Mutations at the interface of an antibody with the hnRNP L-like RRM domain

The starting design was an antibody Fv of 231 residues, directed at an RNA recognition motif (RRM) of human heterogeneous nuclear ribonucleoprotein L-like. The structures and binding effects described here, however plausible, were computed and not measured.

Target sequence: NKVLLLSIQNPLYPITVDVLYTVCNPVGKVQRIVIFKRNGIQAMVEFESVLCAQKAKAALNGADIYAGCCTLKIEYARP

Starting design: VH: EVQLVQSGAEVKKPGSSVKVSCKASGGTYISPGASWVRQAPGQGLEWMGGILLLIDIPNYAQKFQGRVTITADESTSTAYMELSSLRSEDTAVYYCARDRLGYSGLAIWGQGTLVTVSS VL: NFMLTQPHSVSESPGKTVTISCTRSSGSIGSNSVYWYQQRPGSAPTTVIYRNTNRPSGVPDRFSGSIDSSSNSASLTISGLKTEDEADYYCQSYGDSGVYMVFGGGTKLTVL

Here is the predicted structure of the unmutated complex.
């Protein structure tokens, strides 16, 4: 699957599409991003390929976007 | 590998200001933030403030609020720290350091800039 | 809004094990991640432990970090001490907002 679900824990600072693109694109080429707010801040990130999504998840899962906050919890989106 | 190269040593008079630069070069990993940490002779590390590079938001330690200004120029990959109203106790080595995405701490440090404040 | 307290100095013989403590004055040590930096004389600090227990690439596995909730402290343990480990060591954590950095006072490690 080339789509990841990102959940942002402890979002002390604004999490925008530009921020998520900047974080994701170097580790896996991004096609599109949709942010939604349901139970906190979440995003669907579609990558160019399954390999791009795999690389991005491996590199970013559990990472803080900013020191001490804004932690990425990443899983594959459901088909 | 990412390297942080700081501007050269400075000698300043009390009451003046100093602006130290920190240029990132090489490497490809994401640095969401940059921090400035100083070290007086024979003393420990003291955090002065930082900047959230992705959203251009600076944050300052309470001790330096009002005297320190931290900025970044994305086009040159350079961060700056300016400290005004210098006193002799501001004599220190000033380090810039950047985090790395996933690390969340200070992953890479500049070589340090000695600022001497003397009358 | 808290302090991190380290012993001023520690010493131990080559080949032995040393532990450097980092005690948080208020609030829980577990509330924010702890980092450890090594600084040799005349040099900039380098990271030896990040996020409590992780080693950056290139840091020997004889360096380890741990958290002890009962004593409200973090520890850096260096086993198989080498003379090149002689340095100042600083712990660091974050304040409540996640922005504010707090450094310990530093520990001078002497390898005799």
């Amino acid at each position: 699957n080339k789509v990841l679900l990102l959940s942002i824990q402890n979002p002390l600072y604004p999490i925008t599409v530009d921020v998520l693109y900047t974080v994701c694109n170097p580790v896996g080429k991004v096609q599109r991003i949709v942010i939604f707010k349901r139970n906190g801040i979440q995003a669907m990130v579609e990558f160019e390929s399954v390999l791009c999504a795999q690389k991005a998840k491996a590199a970013l899962n559990g990472a803080d976007i900013y020191a001490g906050c804004c932690t990425l919890k990443i899983e594959y989106a459901r088909p | 590998e990412v390297q942080l190269v700081q501007s050269g040593a400075e000698v300043k008079k009390p009451g003046s200001s100093v602006k130290v630069s920190c240029k990132a070069s090489g490497g490809t990993y994401i640095s969401p933030g940059a921090s400035w940490v100083r070290q007086a002779p024979g003393q420990g590390l003291e955090w002065m403030g930082g900047i959230l590079l992705l959203i251009d938001i600076p944050n300052y330690a309470q001790k330096f609020q009002g005297r320190v200004t931290i900025t970044a120029d994305e086009s040159t990959s350079t961060a700056y720290m300016e400290l005004s109203s210098l006193r002799s106790e501001d004599t220190a080595v000033y380090y810039c350091a950047r985090d790395r995405l996933g690390y969340s701490g200070l992953a890479i440090w500049g070589q340090g800039t000695l600022v001497t404040v003397s009358s | 809004n808290f302090m991190l307290t380290q012993p001023h100095s520690v010493s131990e013989s080559p080949g032995k094990t040393v532990t450097i403590s980092c005690t948080r004055s208020s609030g829980s040590i577990g509330s924010n991640s702890v980092y450890w930096y090594q600084q040799r004389p005349g040099s900039a600090p380098t990271t030896v432990i990040y996020r409590n227990t992780n080693r950056p690439s290139g840091v020997p596995d004889r360096f380890s970090g741990s958290i002890d909730s009962s004593s409200n402290s973090a520890s850096l343990t260096i086993s198989g001490l080498k003379t090149e480990d002689e340095a100042d060591y600083y712990c660091q954590s974050y304040g409540d907002s996640g922005v504010y950095m707090v450094f310990g006072g530093g520990t001078k490690l002497t390898v005799l």

Residues are numbered sequentially along each chain, without an antibody numbering scheme. The heavy chain made most of the initial interface, which was largely hydrophobic. In CDR-H2, Leu52 and Ile55 lay against target Tyr13 and Tyr66, Leu54 against target Val19 and Tyr66, and Ile57 against target Tyr13. Heavy Ile30 and Leu101 reached the target's helices, the former at Pro26 and the latter at Val23 and Leu60. Along the target loop bearing Tyr66, heavy Ser104 met Asp64, heavy Pro32 met Ile65 and Tyr66, and light Tyr94 met Ala67. Each candidate was made from, and compared with, the best design up to that point, called the working design.

1. Mutating light Val99 to Gly, in CDR-L3, left predicted affinity about the same. The valine had only grazed target Tyr13, whereas the glycine formed a main-chain hydrogen bond with the backbone of target Ala67. Glycine's flexibility may have permitted that bond while also making the loop costlier to order. The starting design remained the working design.

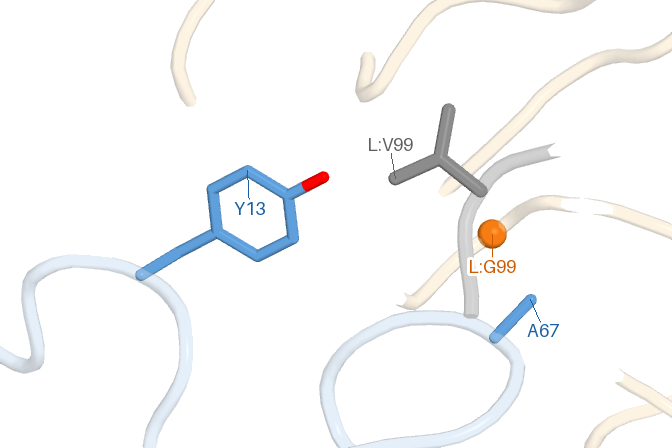
Light Val99 to Gly near target Tyr13 and Ala67, with the old side chain in gray, the new residue in orange and the target in blue. Only one of the repeated predictions is pictured each time, with dashes for its possible hydrogen bonds; a bond that most other predictions lack is treated as absent in the text.

2. With heavy Ser104 to Val, in CDR-H3, predicted affinity decreased. The serine had rested against target Asp64, but the candidate could not be placed reliably, so its contacts offer no explanation. A branched, nonpolar group may be a poor neighbor for that carboxylate. Serine was retained.

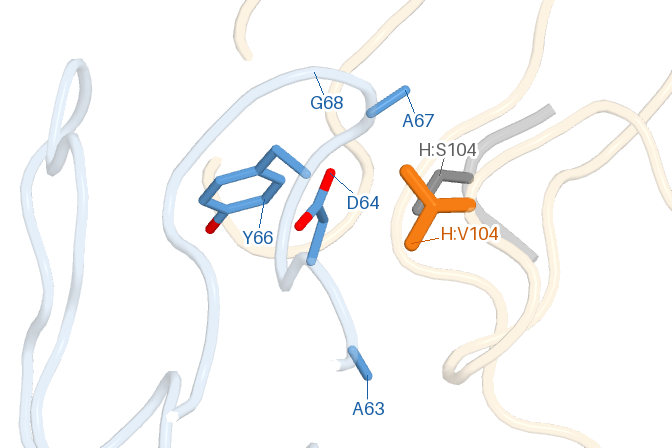
Heavy Ser104 to Val, with target Ala63, Asp64 and Tyr66 to Gly68.

3. Heavy Pro32 to Ser, heavy Asp99 to Tyr and light Gly95 to Pro together brought a large increase in predicted affinity. In CDR-H1, Ser32 kept the proline's contact with target Tyr66 and hydrogen-bonded to the backbone of target Ile65. In CDR-H3, where the aspartate had scarcely reached target Ala67, Tyr99 lay along target Ile65, Tyr66 and Ala67 and bonded to the backbone of Asp64. Light residue 95, in CDR-L3, made no lasting contact in either form. The two hydroxyls plausibly helped by satisfying the loop's exposed backbone, although the three contributions could not be separated here. This candidate became the working design.

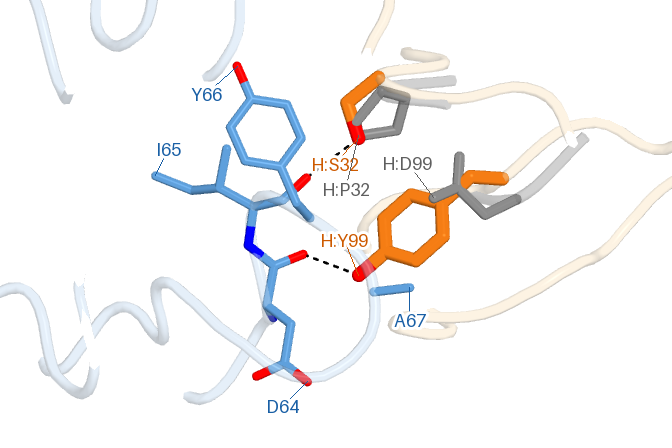
Heavy Asp99 to Tyr and Pro32 to Ser beside target Asp64 through Ala67.

4. The next candidate combined heavy Ile30 to His, heavy Ser104 to Thr and light Val99 to Asn, and its predicted affinity decreased sharply. In CDR-H1, His30 gave up the isoleucine's contact with target Pro26. Thr104 touched target Ala63 and Asp64 but lacked the bond that the serine had by now made to the Asp64 backbone. Light Asn99 bonded to target Tyr13, replacing the valine's packing there and its backbone bond with target Ala67. Heavy Asn59 meanwhile lost its own bond to Tyr13. The scattered losses apparently outweighed the gains, and none of these mutations was kept.

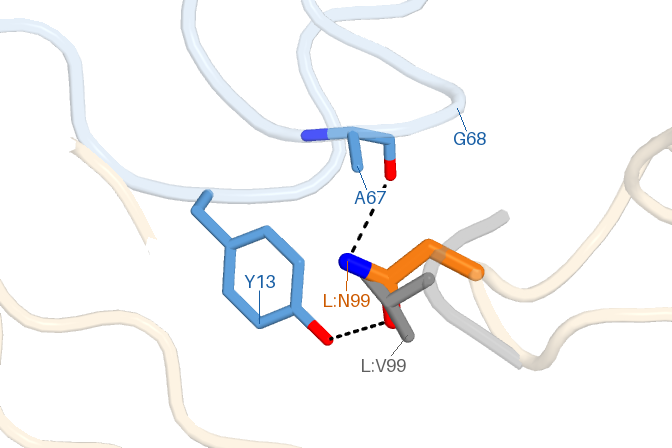
Light Val99 to Asn, with target Tyr13, Ala67 and Gly68.

5. Heavy Tyr99 to Glu, made alone, decreased predicted affinity. The glutamate touched target Ala67 and hydrogen-bonded to its backbone, but the tyrosine's bond to target Asp64 and its packing along Ile65 and Tyr66 were gone. A different hydrogen bond thus seemed insufficient to replace a broad ring tipped with a hydroxyl. The working design kept its tyrosine.

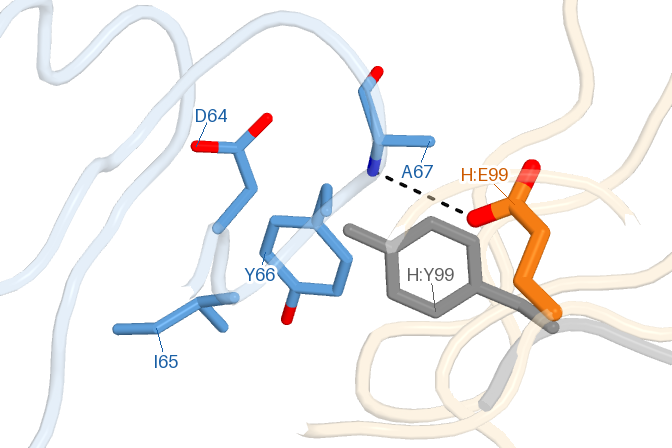
Heavy Tyr99 to Glu beside target Asp64 through Ala67.

6. When heavy Ile57 to Glu, Tyr99 to Trp and Leu101 to Val were introduced together, predicted affinity decreased. Glu57 still lay against target Tyr13. Trp99 retained only the contact with target Ala67, and the shorter Val101, in CDR-H3, reached target Val23 and Ile65 but no longer Leu60. Heavy Ile55 also parted from target Tyr66, and heavy Asn59 from target Tyr13. The interface had thinned in several places, so no single mutation could be blamed, and the candidate was set aside.

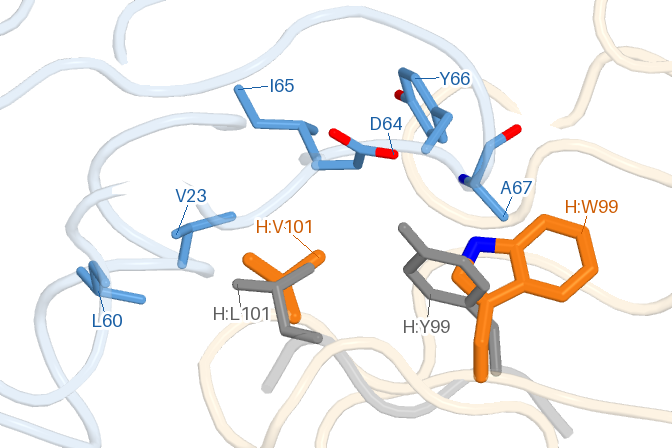
Heavy Leu101 to Val and Tyr99 to Trp, with target Val23, Leu60 and Asp64 through Ala67.

7. After heavy Leu54 to Val, in CDR-H2, predicted affinity was essentially unchanged. The valine stayed on target Val19 and exchanged Tyr66 for Asp18 and Thr22. Nearby, the backbone of heavy Leu53 gained a hydrogen bond to target Tyr66. The site appeared to accept either aliphatic side chain, and leucine stayed in the working design.

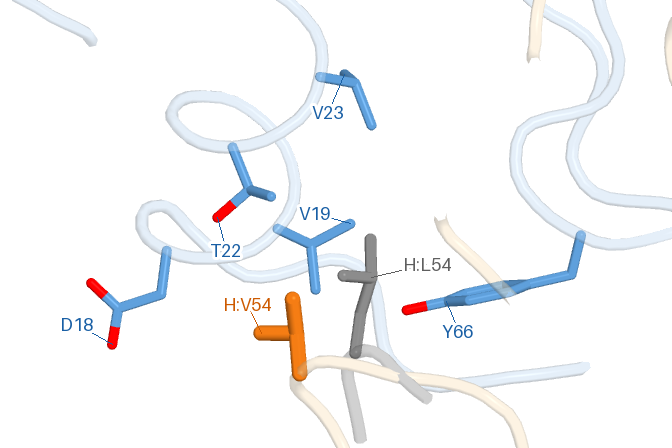
Heavy Leu54 to Val among target Asp18, Val19, Thr22, Val23 and Tyr66.

8. Light Ser33 to Lys, in CDR-L1, increased predicted affinity. The serine had made no persistent contact. The longer lysine formed a salt bridge with target Asp64 and a hydrogen bond to the backbone of target Gly62, while light Arg51 gained a bond to the backbone of target Asn61. Reach and complementary charge probably both mattered. The mutation was carried forward.

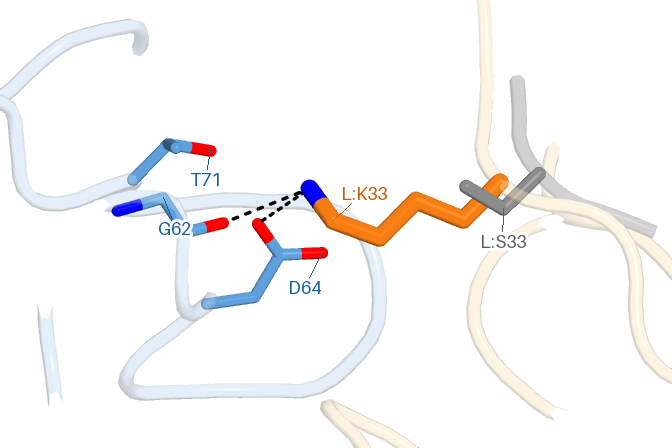
Light Ser33 to Lys, with target Gly62, Asp64 and Thr71.

9. A candidate bearing heavy Ala107 to Trp, in CDR-H3, showed an increase in predicted affinity. Unlike the alanine, the large indole reached the target, settling on Ala67. Neighboring contacts shifted as well: heavy Tyr103 formed a main-chain bond with the backbone of target Ala59, and light Val99 met target Cys69. Heavy Tyr99 traded packing on target Tyr66 for Asp64, and heavy Leu101 left target Leu60 and Ala63. The benefit may therefore reflect both added nonpolar burial and a reseated loop. Trp107 joined the working design.

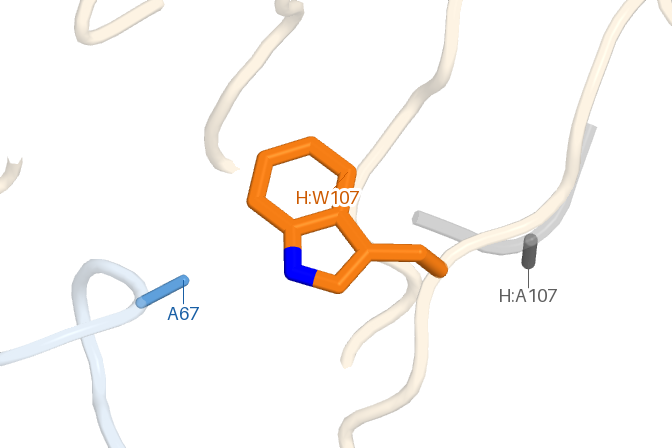
Heavy Ala107 to Trp beside target Ala67.

10. Combining heavy Tyr99 to His, heavy Trp107 to Asp and light Lys33 to Asn greatly decreased predicted affinity. His99 held target Ala67 but lost the bond to the Asp64 backbone, and Asp107 no longer engaged the target. The lysine had by this stage paired with target Asp64 and bonded to Thr71, whereas Asn33 merely brushed Gly62 and Asp64. Weakening three holds on one loop probably explains the size of the decrease. All three mutations were discarded.

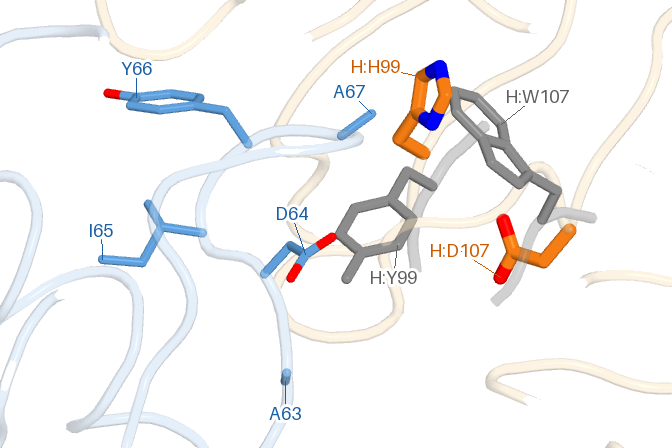
Heavy Tyr99 to His and Trp107 to Asp, with target Ala63 through Ala67.

11. Heavy Tyr99 to Met produced a large decrease in predicted affinity. Methionine preserved the contact with target Ala67 but neither packed against Asp64 nor bonded to its backbone. Heavy Ser104 took up those interactions, yet heavy Ser32 and Tyr103 lost their bonds to target Ile65 and Ala59, respectively. This single substitution suggested that hydrophobicity was not enough, and that the tyrosine also helped position its neighbors. The working design stood.

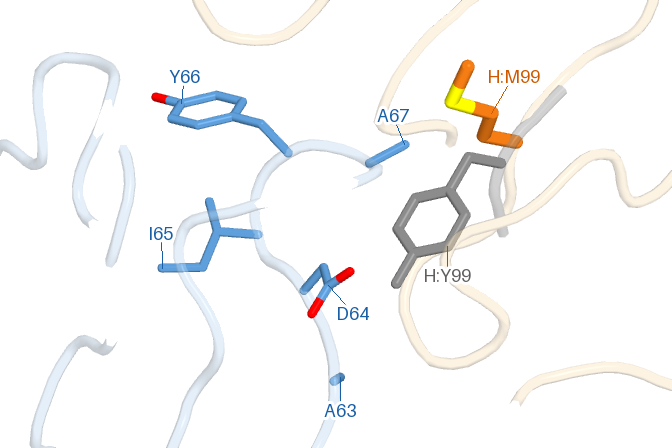
Heavy Tyr99 to Met beside target Ala63 through Ala67.

12. With heavy Ser32 to Gly, light Arg51 to Glu and light Asp96 to Asn, predicted affinity held roughly steady. Gly32 lost the bond to target Ile65 and only skirted the loop. In CDR-L2, Glu51 gave up the arginine's packing and hydrogen bond at target Gly62. In CDR-L3, Asn96 kept the bond to target Asn10, as might be expected of a backbone interaction. The contacts do not explain why the losses cost so little, but they caution against treating every modelled hydrogen bond as essential. The candidate was not adopted.

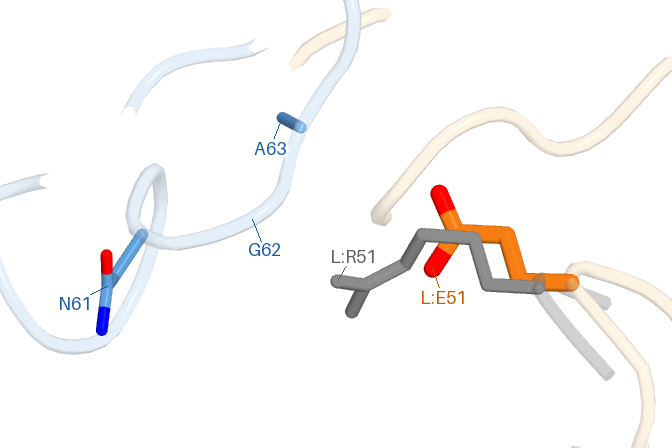
Light Arg51 to Glu, with target Asn61, Gly62 and Ala63.

13. Heavy Ser32 to Trp, light Lys33 to Tyr and light Gly98 to Leu jointly decreased predicted affinity. Despite its size, Trp32 made no stable contact in place of the serine's with target Ile65 and Tyr66. Tyr33 lay against target Gly62 and Asp64 and bonded to the Gly62 backbone, but could not form a salt bridge. Leu98, in CDR-L3, remained marginal, near target Leu12. The missing charge pair was one plausible cause, and the loss of heavy Tyr103's bond to target Ala59 another. The working design was left as it was.

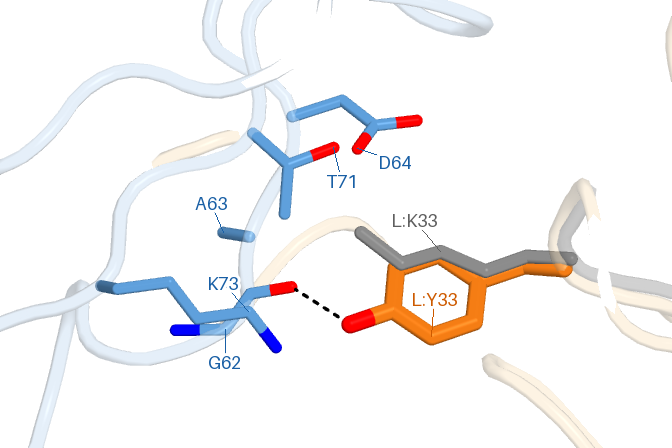
Light Lys33 to Tyr among target Gly62, Ala63, Asp64, Thr71 and Lys73.

14. For the candidate with heavy Ser32 to Pro, Tyr99 to Arg and Tyr103 to Lys, predicted affinity decreased steeply. The replaced residues had bonded to the target backbone at Ile65, Asp64 and Ala59, respectively. No dependable binding geometry emerged, so new contacts could not be assigned. Removing Tyr99 may have contributed, given the single substitutions there. These mutations were dropped.

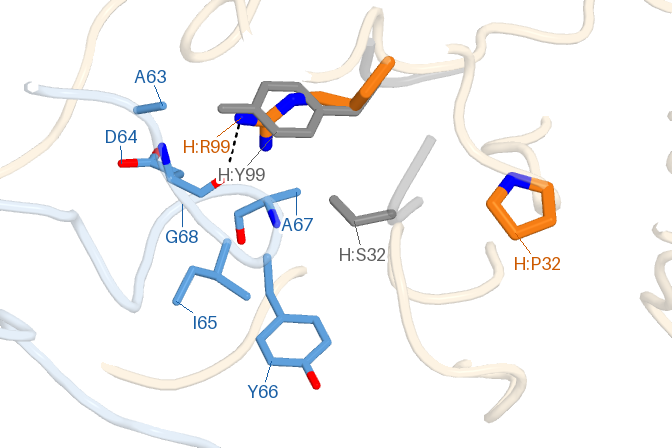
Heavy Tyr99 to Arg and Ser32 to Pro, with target Ala63 through Gly68.

15. Heavy Tyr99 to Glu, now made in a design containing light Lys33 and heavy Trp107, caused a large decrease in predicted affinity. The glutamate lost target Asp64 and hardly reached Ala67. Heavy Ser32 also came away from target Tyr66, heavy Tyr103 from target Ala59, and heavy Trp107 from target Ala67. The penalty exceeded that in the fifth candidate, perhaps because contacts acquired since then depended on the tyrosine, which was again retained.

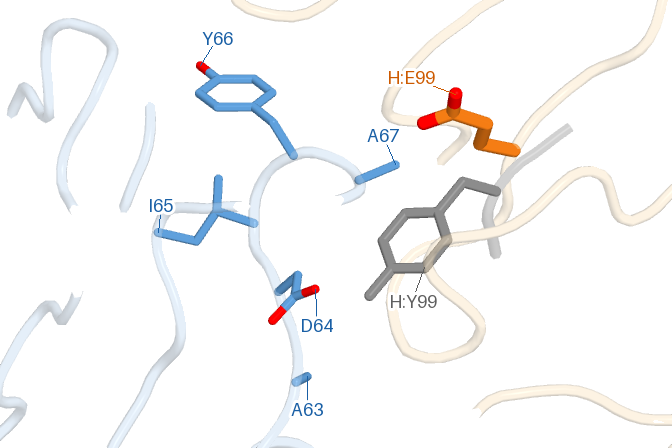
Heavy Tyr99 to Glu beside target Ala63 through Ala67.

The best design overall was the ninth candidate. It carried heavy Pro32 to Ser, Asp99 to Tyr and Ala107 to Trp, together with light Ser33 to Lys and Gly95 to Pro. Its predicted affinity was far above that of the starting design, and its interface was modelled with confidence.

Final design: VH: EVQLVQSGAEVKKPGSSVKVSCKASGGTYISSGASWVRQAPGQGLEWMGGILLLIDIPNYAQKFQGRVTITADESTSTAYMELSSLRSEDTAVYYCARYRLGYSGLWIWGQGTLVTVSS VL: NFMLTQPHSVSESPGKTVTISCTRSSGSIGSNKVYWYQQRPGSAPTTVIYRNTNRPSGVPDRFSGSIDSSSNSASLTISGLKTEDEADYYCQSYPDSGVYMVFGGGTKLTVL

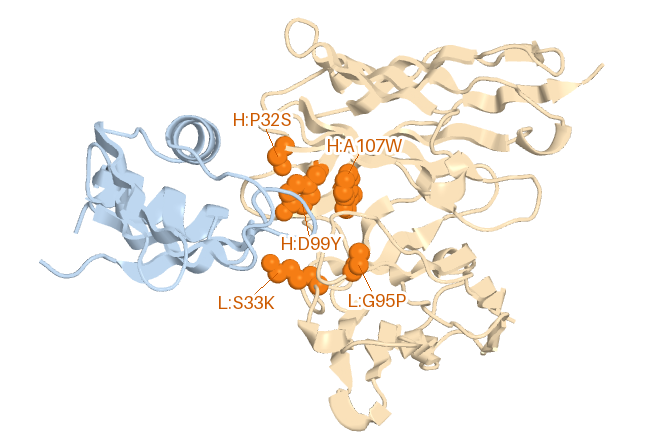
The whole final complex, with the target in pale blue, the antibody in pale orange and the side chains that differ from the start as orange spheres.

The predictions favor a binder that grips the target loop from Gly62 to Cys69 with both chains. The clearest preference is for tyrosine at heavy 99, whose ring and hydroxyl can cover target Ala67 and bond to the Asp64 backbone at once. A long, positive side chain at light 33, here lysine, complements target Asp64, and a large aromatic at heavy 107, here tryptophan, adds packing on target Ala67. Around these, aliphatic residues at heavy 30, 52, 54, 55, 57 and 101 cover the target's Tyr13, Tyr66 and adjoining helix, with leucine or valine serving about equally at 54. A small residue appears to suit heavy 32, although its hydrogen bond may be dispensable.

The predictions disfavor glutamate or methionine at heavy 99 and valine in place of serine at heavy 104. Other replacements of heavy Tyr99, threonine at heavy 104, a bulky residue at heavy 32, a neutral one at light 33 and polar residues at heavy 30, 57 or 107 also accompanied lower predicted affinity, but only in combinations, so their individual costs remain uncertain.